The target is a CHC2-type zinc finger domain-containing protein from Mucilaginibacter, and the sequence here may be just one domain of it.

Target sequence: MSASHSLSPVQADLVRIVSKYVLLEESRRNLKGRCPFHKDQATSLMVSPEKNIFQCFGCGKGGGPVEFVMAIEHKTREEAIQMIAASHA

The starting binder is an antibody Fv: VH: QVQLVQSGAEVKKPGASVKVSCKASGYNFLFGWLHWVRQAPGQGLEWMGWIDPFWGKSNYAQKVQGRVTMTADTSTSTAYMDLRSLRSDDTAVYYCARLDTITLDNVWGQGTTVTVSS VL: DIVMTQTPLSLSVTPGQPASISCKSSQSLLDNVGYTLLYWYLQKPGQPPQLLIYEASNRFSGVPDRFSGSGSGTDFTLKISRVEAEDVGIYYCMQQFISRLTFGQGTKVEIK

Co-folded model of the target and the binder:
Amino acid sequence: MSASHSLSPVQADLVRIVSKYVLLEESRRNLKGRCPFHKDQATSLMVSPEKNIFQCFGCGKGGGPVEFVMAIEHKTREEAIQMIAASHA
Amino acid sequence: QVQLVQSGAEVKKPGASVKVSCKASGYNFLFGWLHWVRQAPGQGLEWMGWIDPFWGKSNYAQKVQGRVTMTADTSTSTAYMDLRSLRSDDTAVYYCARLDTITLDNVWGQGTTVTVSS
Amino acid sequence: DIVMTQTPLSLSVTPGQPASISCKSSQSLLDNVGYTLLYWYLQKPGQPPQLLIYEASNRFSGVPDRFSGSGSGTDFTLKISRVEAEDVGIYYCMQQFISRLTFGQGTKVEIK
């Protein structure tokens, strides 16, 4: 039973999702990378594994797993939720 | 529903400071930024900066850099904008706003009138 | 910073007639993933701004279909197909392409 359950899209591991698109490096309790949403010449993308949120300090995009998929894949909230659920099944 | 409720009007003399509060409700205060925007009488909207409540980072418009401090108290879900060394041209209505390009939250506080006069 | 330039700065319109407002940005507002981060606001007298158009061409929830936005890159237009009395106020374009937000100067729309 537990092996067939998928995580709630809100609870999905953001680090794993972002890592599909962005090379992340450790920075104290966070991860940092080059933002995929704008022409980032620095490591402006921050990811908190503890709170499961991201924020870009260059362009201002931020949120959780659902918001990241909405932005990176051009999905509605509902589509992003479905996509996350399917990929974690 | 997302709501932003600001502190009341202030009258100040040149050289003084003002601290405007913005109490947020209806969303997770740690998610995303709050922007501060002001509008002088008969003038357009002027962006002042943002505060990130989770990381405690902020960014300020060049025109007010050095005179402004933006902070957040996550325990009360309240953001603050402190503007120092006030001048008469700082007379304006000051707004806090949640402007999110992903969730499309677009919520403005009711505004706080700050009047600076000798 | 990105400069936003609106024209005209003032419009006086006969009720029921169309209105058109231009906004130009000093650089492209198209991001890496295909969003154009240009927004239109209406500020009615004594009120905070309210969102009309997001991402250049999408009407925000509850906005009448007489409002339409168009444009890409650096040149944007807001059109009101038939101006009504409730449309009076100051219209602003705003960019969120970079986190340091900037607004156009505003266009005051009045009924004559």

The site spans a strand surface including M46, I53 and Q55, loops carrying F37 and F57, the nearby K61, and a helical stretch from E67 to I72, followed by H74. Numbering is sequential along each chain. Binder residues are labelled heavy-chain or light-chain, and the others are the target's. Structures and outcomes alike are computed, with each effect judged from a predicted interface and nothing measured in a lab. Each trial modifies the template, the best design so far.

## Trial 1: Heavy-chain F31→L / light-chain Y35→T

Heavy-chain F31 rests on I53, while light-chain Y35 lies against H74 and hydrogen-bonds to the M70 backbone. With leucine and threonine in their places, predicted binding is far stronger, and both join the template. Leucine keeps the I53 contact, whereas threonine only grazes H74. These contacts do not explain the gain, and this trial alone cannot separate the substitutions.

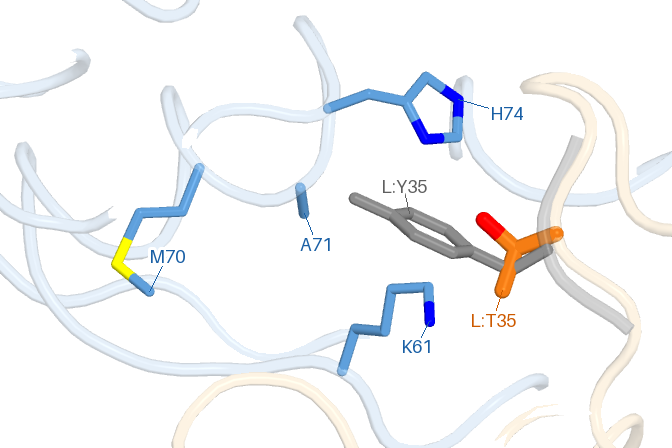
Light-chain Y35→T, with the old side chain gray, the new one orange, and target K61, M70, A71 and H74 blue. In every panel, a dashed line is a polar contact in that particular model; the description keeps to bonds found in a majority of the models.

## Trial 2: Heavy-chain W55→F

This CDR-H2 tryptophan covers M46, S48, I53, Q55 and F57. Phenylalanine scores level with the template and is not adopted. It keeps all those contacts except I53, so a smaller aromatic ring seems sufficient.

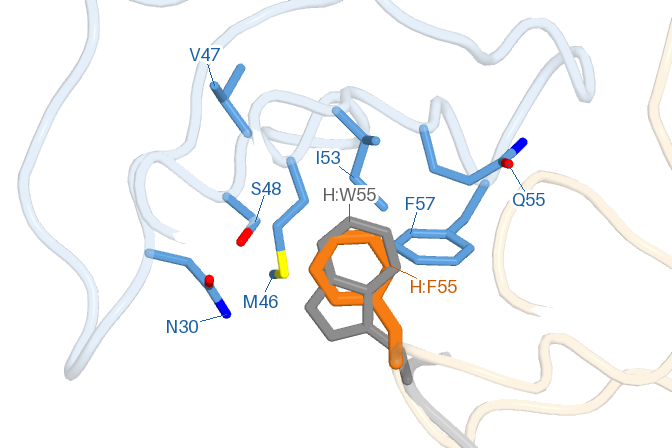
Heavy-chain W55→F among target residues including M46, I53, Q55 and F57.

## Trial 3: Light-chain G34→Q

The glycine in CDR-L1 just brushes H74. Predicted binding is essentially unchanged with glutamine, and glycine stays. The added side chain finds no lasting partner on the target.

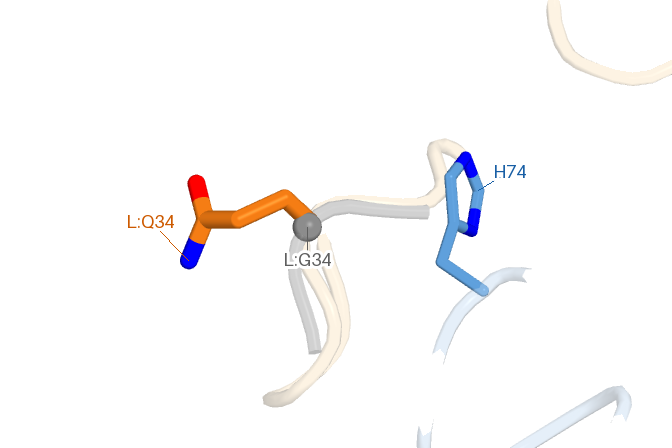
Light-chain G34→Q near target H74.

## Trial 4: Heavy-chain T103→D / light-chain F97→W

Heavy-chain T103 lightly touches E67 and R77, and light-chain F97 just reaches C59. The pair scores far below the template and is dropped. No reliable bound arrangement is predicted. Aspartate might repel E67, or tryptophan might crowd the C59 loop, but neither effect is isolated.

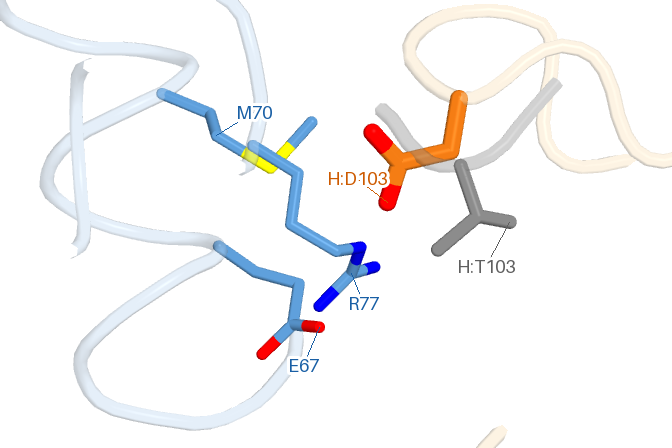
Heavy-chain T103→D laid onto the template's pose, near target E67, M70 and R77.

## Trial 5: Light-chain D31→F

This aspartate, salt-bridged to K61 in the starting design, only skims K61 and F37 in the template. Phenylalanine is expected to reduce affinity sharply, so aspartate remains. The variant cannot be placed on the target with confidence. A bulky, neutral ring may be a poor replacement for a negative charge beside lysine.

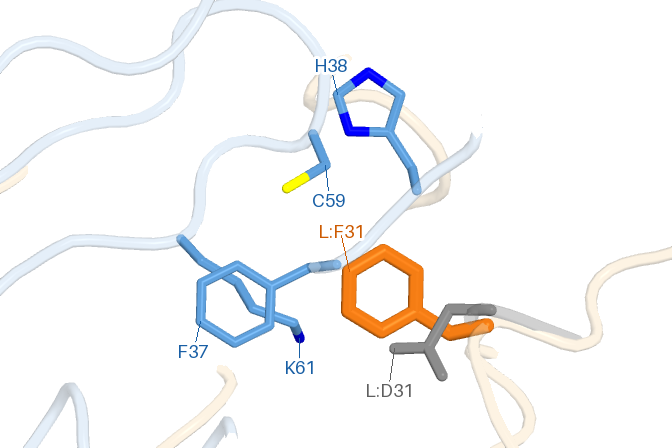
Light-chain D31→F laid onto the template's pose, near target F37, H38, C59 and K61.

## Trial 6: Light-chain S99→T

The CDR-L3 serine hydrogen-bonds to the backbone of F57 and G58. Threonine performs about equally in silico and is not kept. It sits against G58 and C59 without those bonds, so packing may offset their loss.

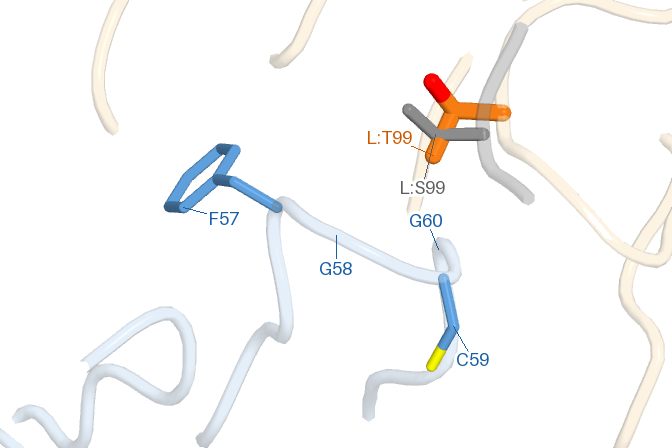
Light-chain S99→T beside target F57, G58, C59 and G60.

## Trial 7: Heavy-chain L31→F

The leucine on I53 reverts to phenylalanine. Predicted binding hardly moves, and leucine stays. The ring reaches G63 and G64 as well as I53, to no evident benefit. Since either residue serves, the gain in trial 1 probably comes from light-chain Y35→T.

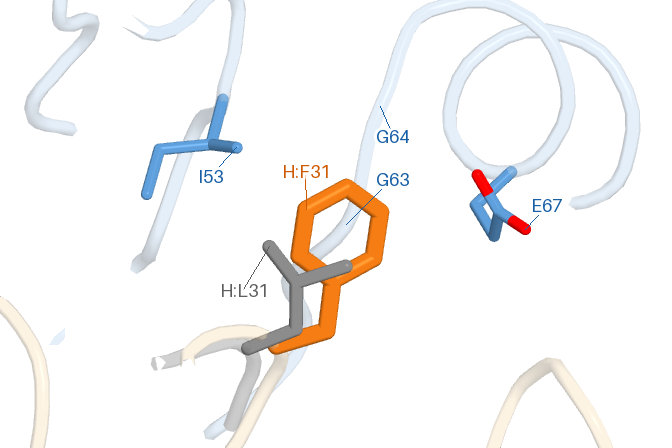
Heavy-chain L31→F with target I53, G63, G64 and E67.

## Trial 8: Heavy-chain W33→L

This CDR-H1 tryptophan lies across Q55, F57 and G60. The leucine variant outperforms the template in silico and replaces it. Leucine contacts only Q55, but heavy-chain W55 now touches N30 and hydrogen-bonds to it. Removing bulk may let the neighbouring loop settle more closely against the strands.

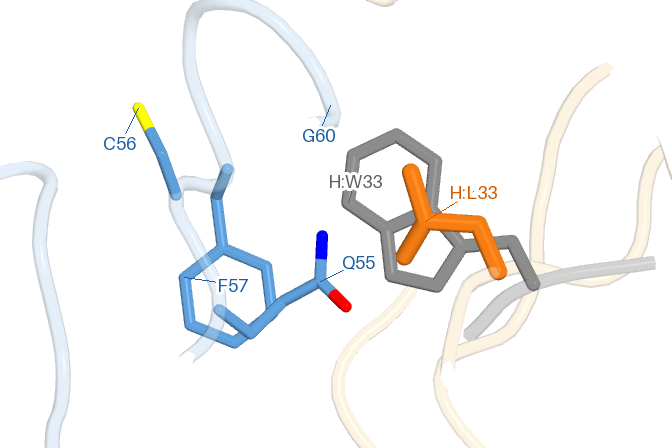
Heavy-chain W33→L with target Q55, C56, F57 and G60.

## Trial 9: Heavy-chain W55→P

The tryptophan now bonds to N30 and spreads over M46, V47, S48, I53, F54, Q55 and F57. With proline, predicted binding is far weaker, and the template stands. The modelled complex is too uncertain to show contacts. Unlike phenylalanine, proline offers no broad aromatic face, and it may also distort the loop.

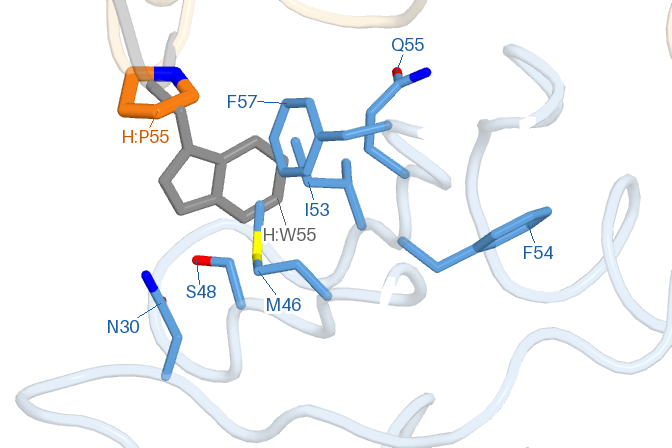
Heavy-chain W55→P among target residues including N30, M46, I53 and F57.

## Trial 10: Light-chain F97→L

The phenylalanine makes only glancing contact with C59. Leucine scores above the template and is carried forward. It lightly touches H38, G58 and C59, while light-chain S99 gains packing against C59. A smaller side chain plausibly lets CDR-L3 fit this target loop better.

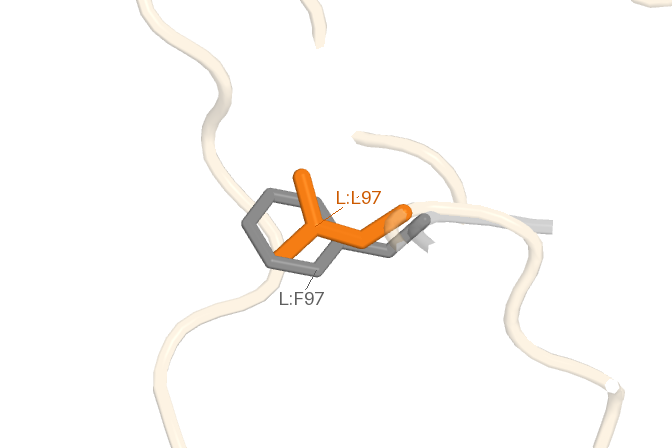
Light-chain F97→L, with no target residue close enough to be drawn.

## Trial 11: Heavy-chain G32→S / T101→Y

Heavy-chain G32 grazes Q55, and heavy-chain T101 hydrogen-bonds to K61. Together the substitutions underperform badly in silico, and neither is retained. Serine still grazes Q55, while tyrosine leans on K61 without the bond. Heavy-chain W55 loses its N30 bond and V47 contact, and light-chain V33 its packing against H74. The interface seems to shift, though either substitution could be responsible.

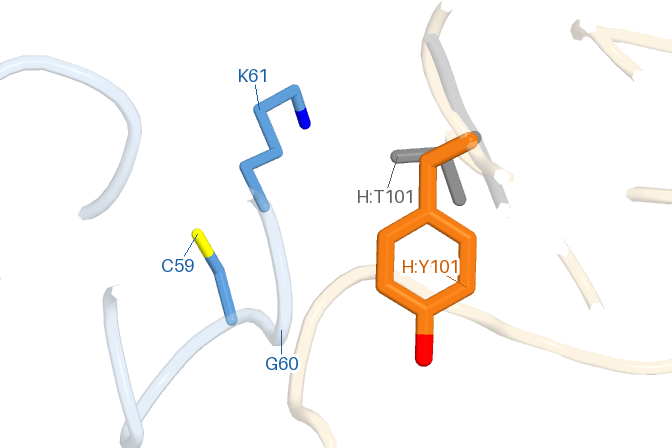
Heavy-chain T101→Y beside target C59, G60 and K61.

## Trial 12: Heavy-chain T101→D

The threonine bonded to K61 becomes aspartate. This variant falls far below the template in silico and is discarded. Although a salt bridge looks possible, no dependable binding geometry emerges. The position may need threonine's shape and neutral hydroxyl more than a complementary charge.

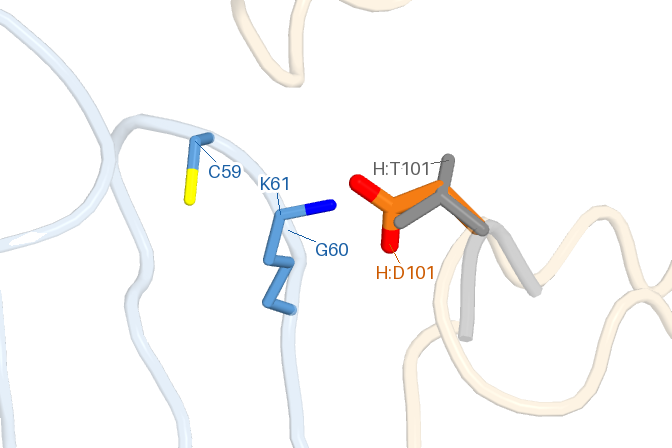
Heavy-chain T101→D laid onto the template's pose, near target C59, G60 and K61.

## Trial 13: Heavy-chain T103→N / light-chain V33→Y

Heavy-chain T103 skims E67 and R77. Light-chain V33 rests on F37 and H74, with a hydrogen bond from its backbone to H74. The pair is expected to reduce affinity and is set aside. Asparagine bonds to E67 and R77, tyrosine adds I72, and light-chain N32 gains a bond to the P36 backbone, but the H74 bond disappears. That loss may matter, although the cost cannot be assigned to either substitution.

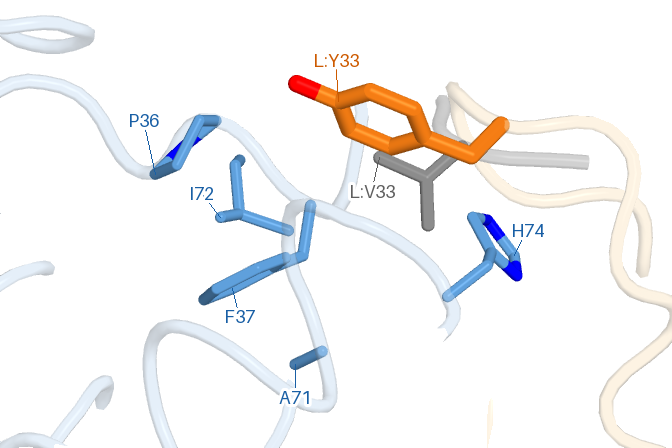
Light-chain V33→Y with target P36, F37, A71, I72 and H74.

## Trial 14: Light-chain V33→L

The same valine, against F37 and H74, becomes leucine. Predicted binding is comparable, so valine stays. Leucine preserves the H74 bond and adds I72, while light-chain N32 gains bonds to the P36 and K39 backbones. The larger aliphatic group apparently fits, but the extra contacts bring no clear advantage.

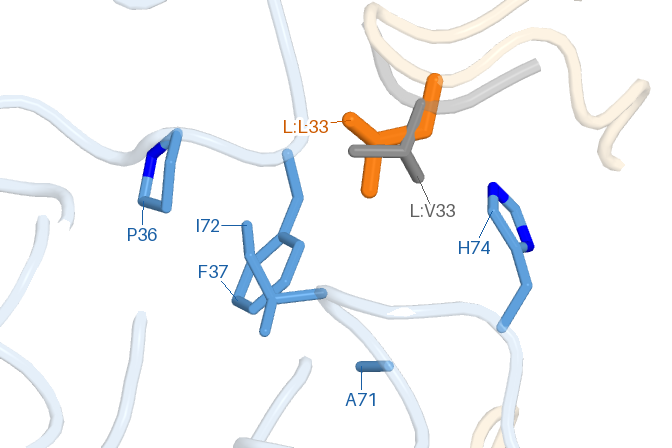
Light-chain V33→L with target P36, F37, A71, I72 and H74.

## Trial 15: Heavy-chain T101→Y

Tyrosine again replaces the threonine bonded to K61, this time alone. It scores far below the template and is rejected. The ring lies along C59, G60 and K61, with a bond to the C59 backbone, and light-chain D31 regains its K61 salt bridge. However, threonine's bond is gone, as is the packing of light-chain S99 against C59. This substitution could account for trial 11 by itself, and alongside aspartate it suggests a need for a small, neutral hydrogen-bonding residue.

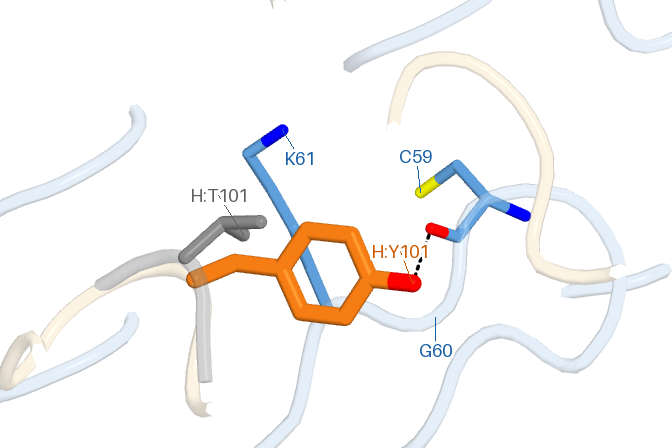
Heavy-chain T101→Y with target C59, G60 and K61.

## Trial 16: Heavy-chain F54→L / light-chain V33→L

Heavy-chain F54 covers S48, K51 and I53, and light-chain V33 meets F37 and H74. The double leucine variant roughly ties the template in silico and is not adopted. Heavy-chain L54 gives up S48 and heavy-chain W55 loses I53, while heavy-chain L30 picks up K51. The light-chain gains repeat those of trial 14. Since that substitution is neutral alone, the heavy-chain ring appears replaceable too.

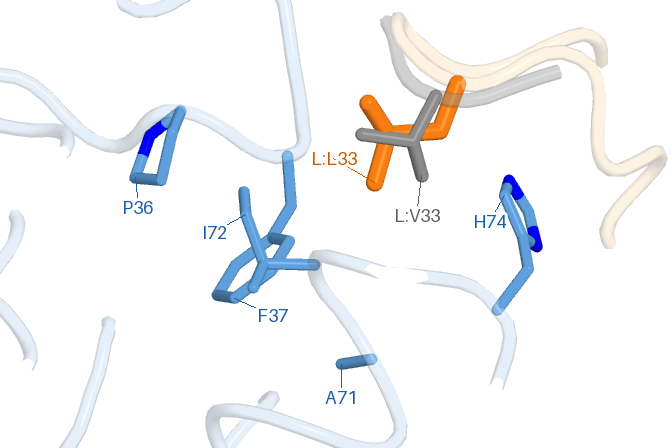
Light-chain V33→L near target P36, F37, A71, I72 and H74.

## The final design and what the target favors

The best design carries heavy-chain F31→L / W33→L and light-chain Y35→T / F97→L. It scores far above the start, and its interface is predicted with confidence.

Final sequence: VH: QVQLVQSGAEVKKPGASVKVSCKASGYNFLLGLLHWVRQAPGQGLEWMGWIDPFWGKSNYAQKVQGRVTMTADTSTSTAYMDLRSLRSDDTAVYYCARLDTITLDNVWGQGTTVTVSS VL: DIVMTQTPLSLSVTPGQPASISCKSSQSLLDNVGTTLLYWYLQKPGQPPQLLIYEASNRFSGVPDRFSGSGSGTDFTLKISRVEAEDVGIYYCMQQLISRLTFGQGTKVEIK

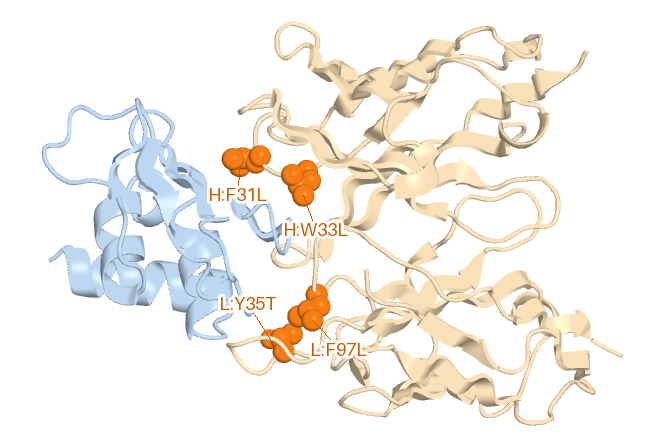
The whole final complex, with the target pale blue, the binder pale orange and side chains that differ from the start as orange spheres.

The predictions favor an aromatic residue at heavy-chain 55 to cover the strands and F57, which heavy-chain W50, D52 and K57 also contact. Near K61, they favor threonine at heavy-chain 101 and aspartate at light-chain 31. Heavy-chain I102 lies on the helix and light-chain N32 bonds to the F37 and H38 backbones, though neither is varied here. Light-chain 33 suits an aliphatic residue that preserves the H74 bond, and light-chain 99 accepts serine or threonine beside G58.

Smaller side chains are preferred to the starting aromatics at heavy-chain 33, light-chain 97 and probably light-chain 35, while heavy-chain 31 and apparently 54 accept either leucine or phenylalanine. The predictions argue against proline at heavy-chain 55, tyrosine or aspartate at heavy-chain 101, and phenylalanine at light-chain 31. On this target, trimming selected bulky residues while preserving the anchors does more for predicted binding than adding contacts.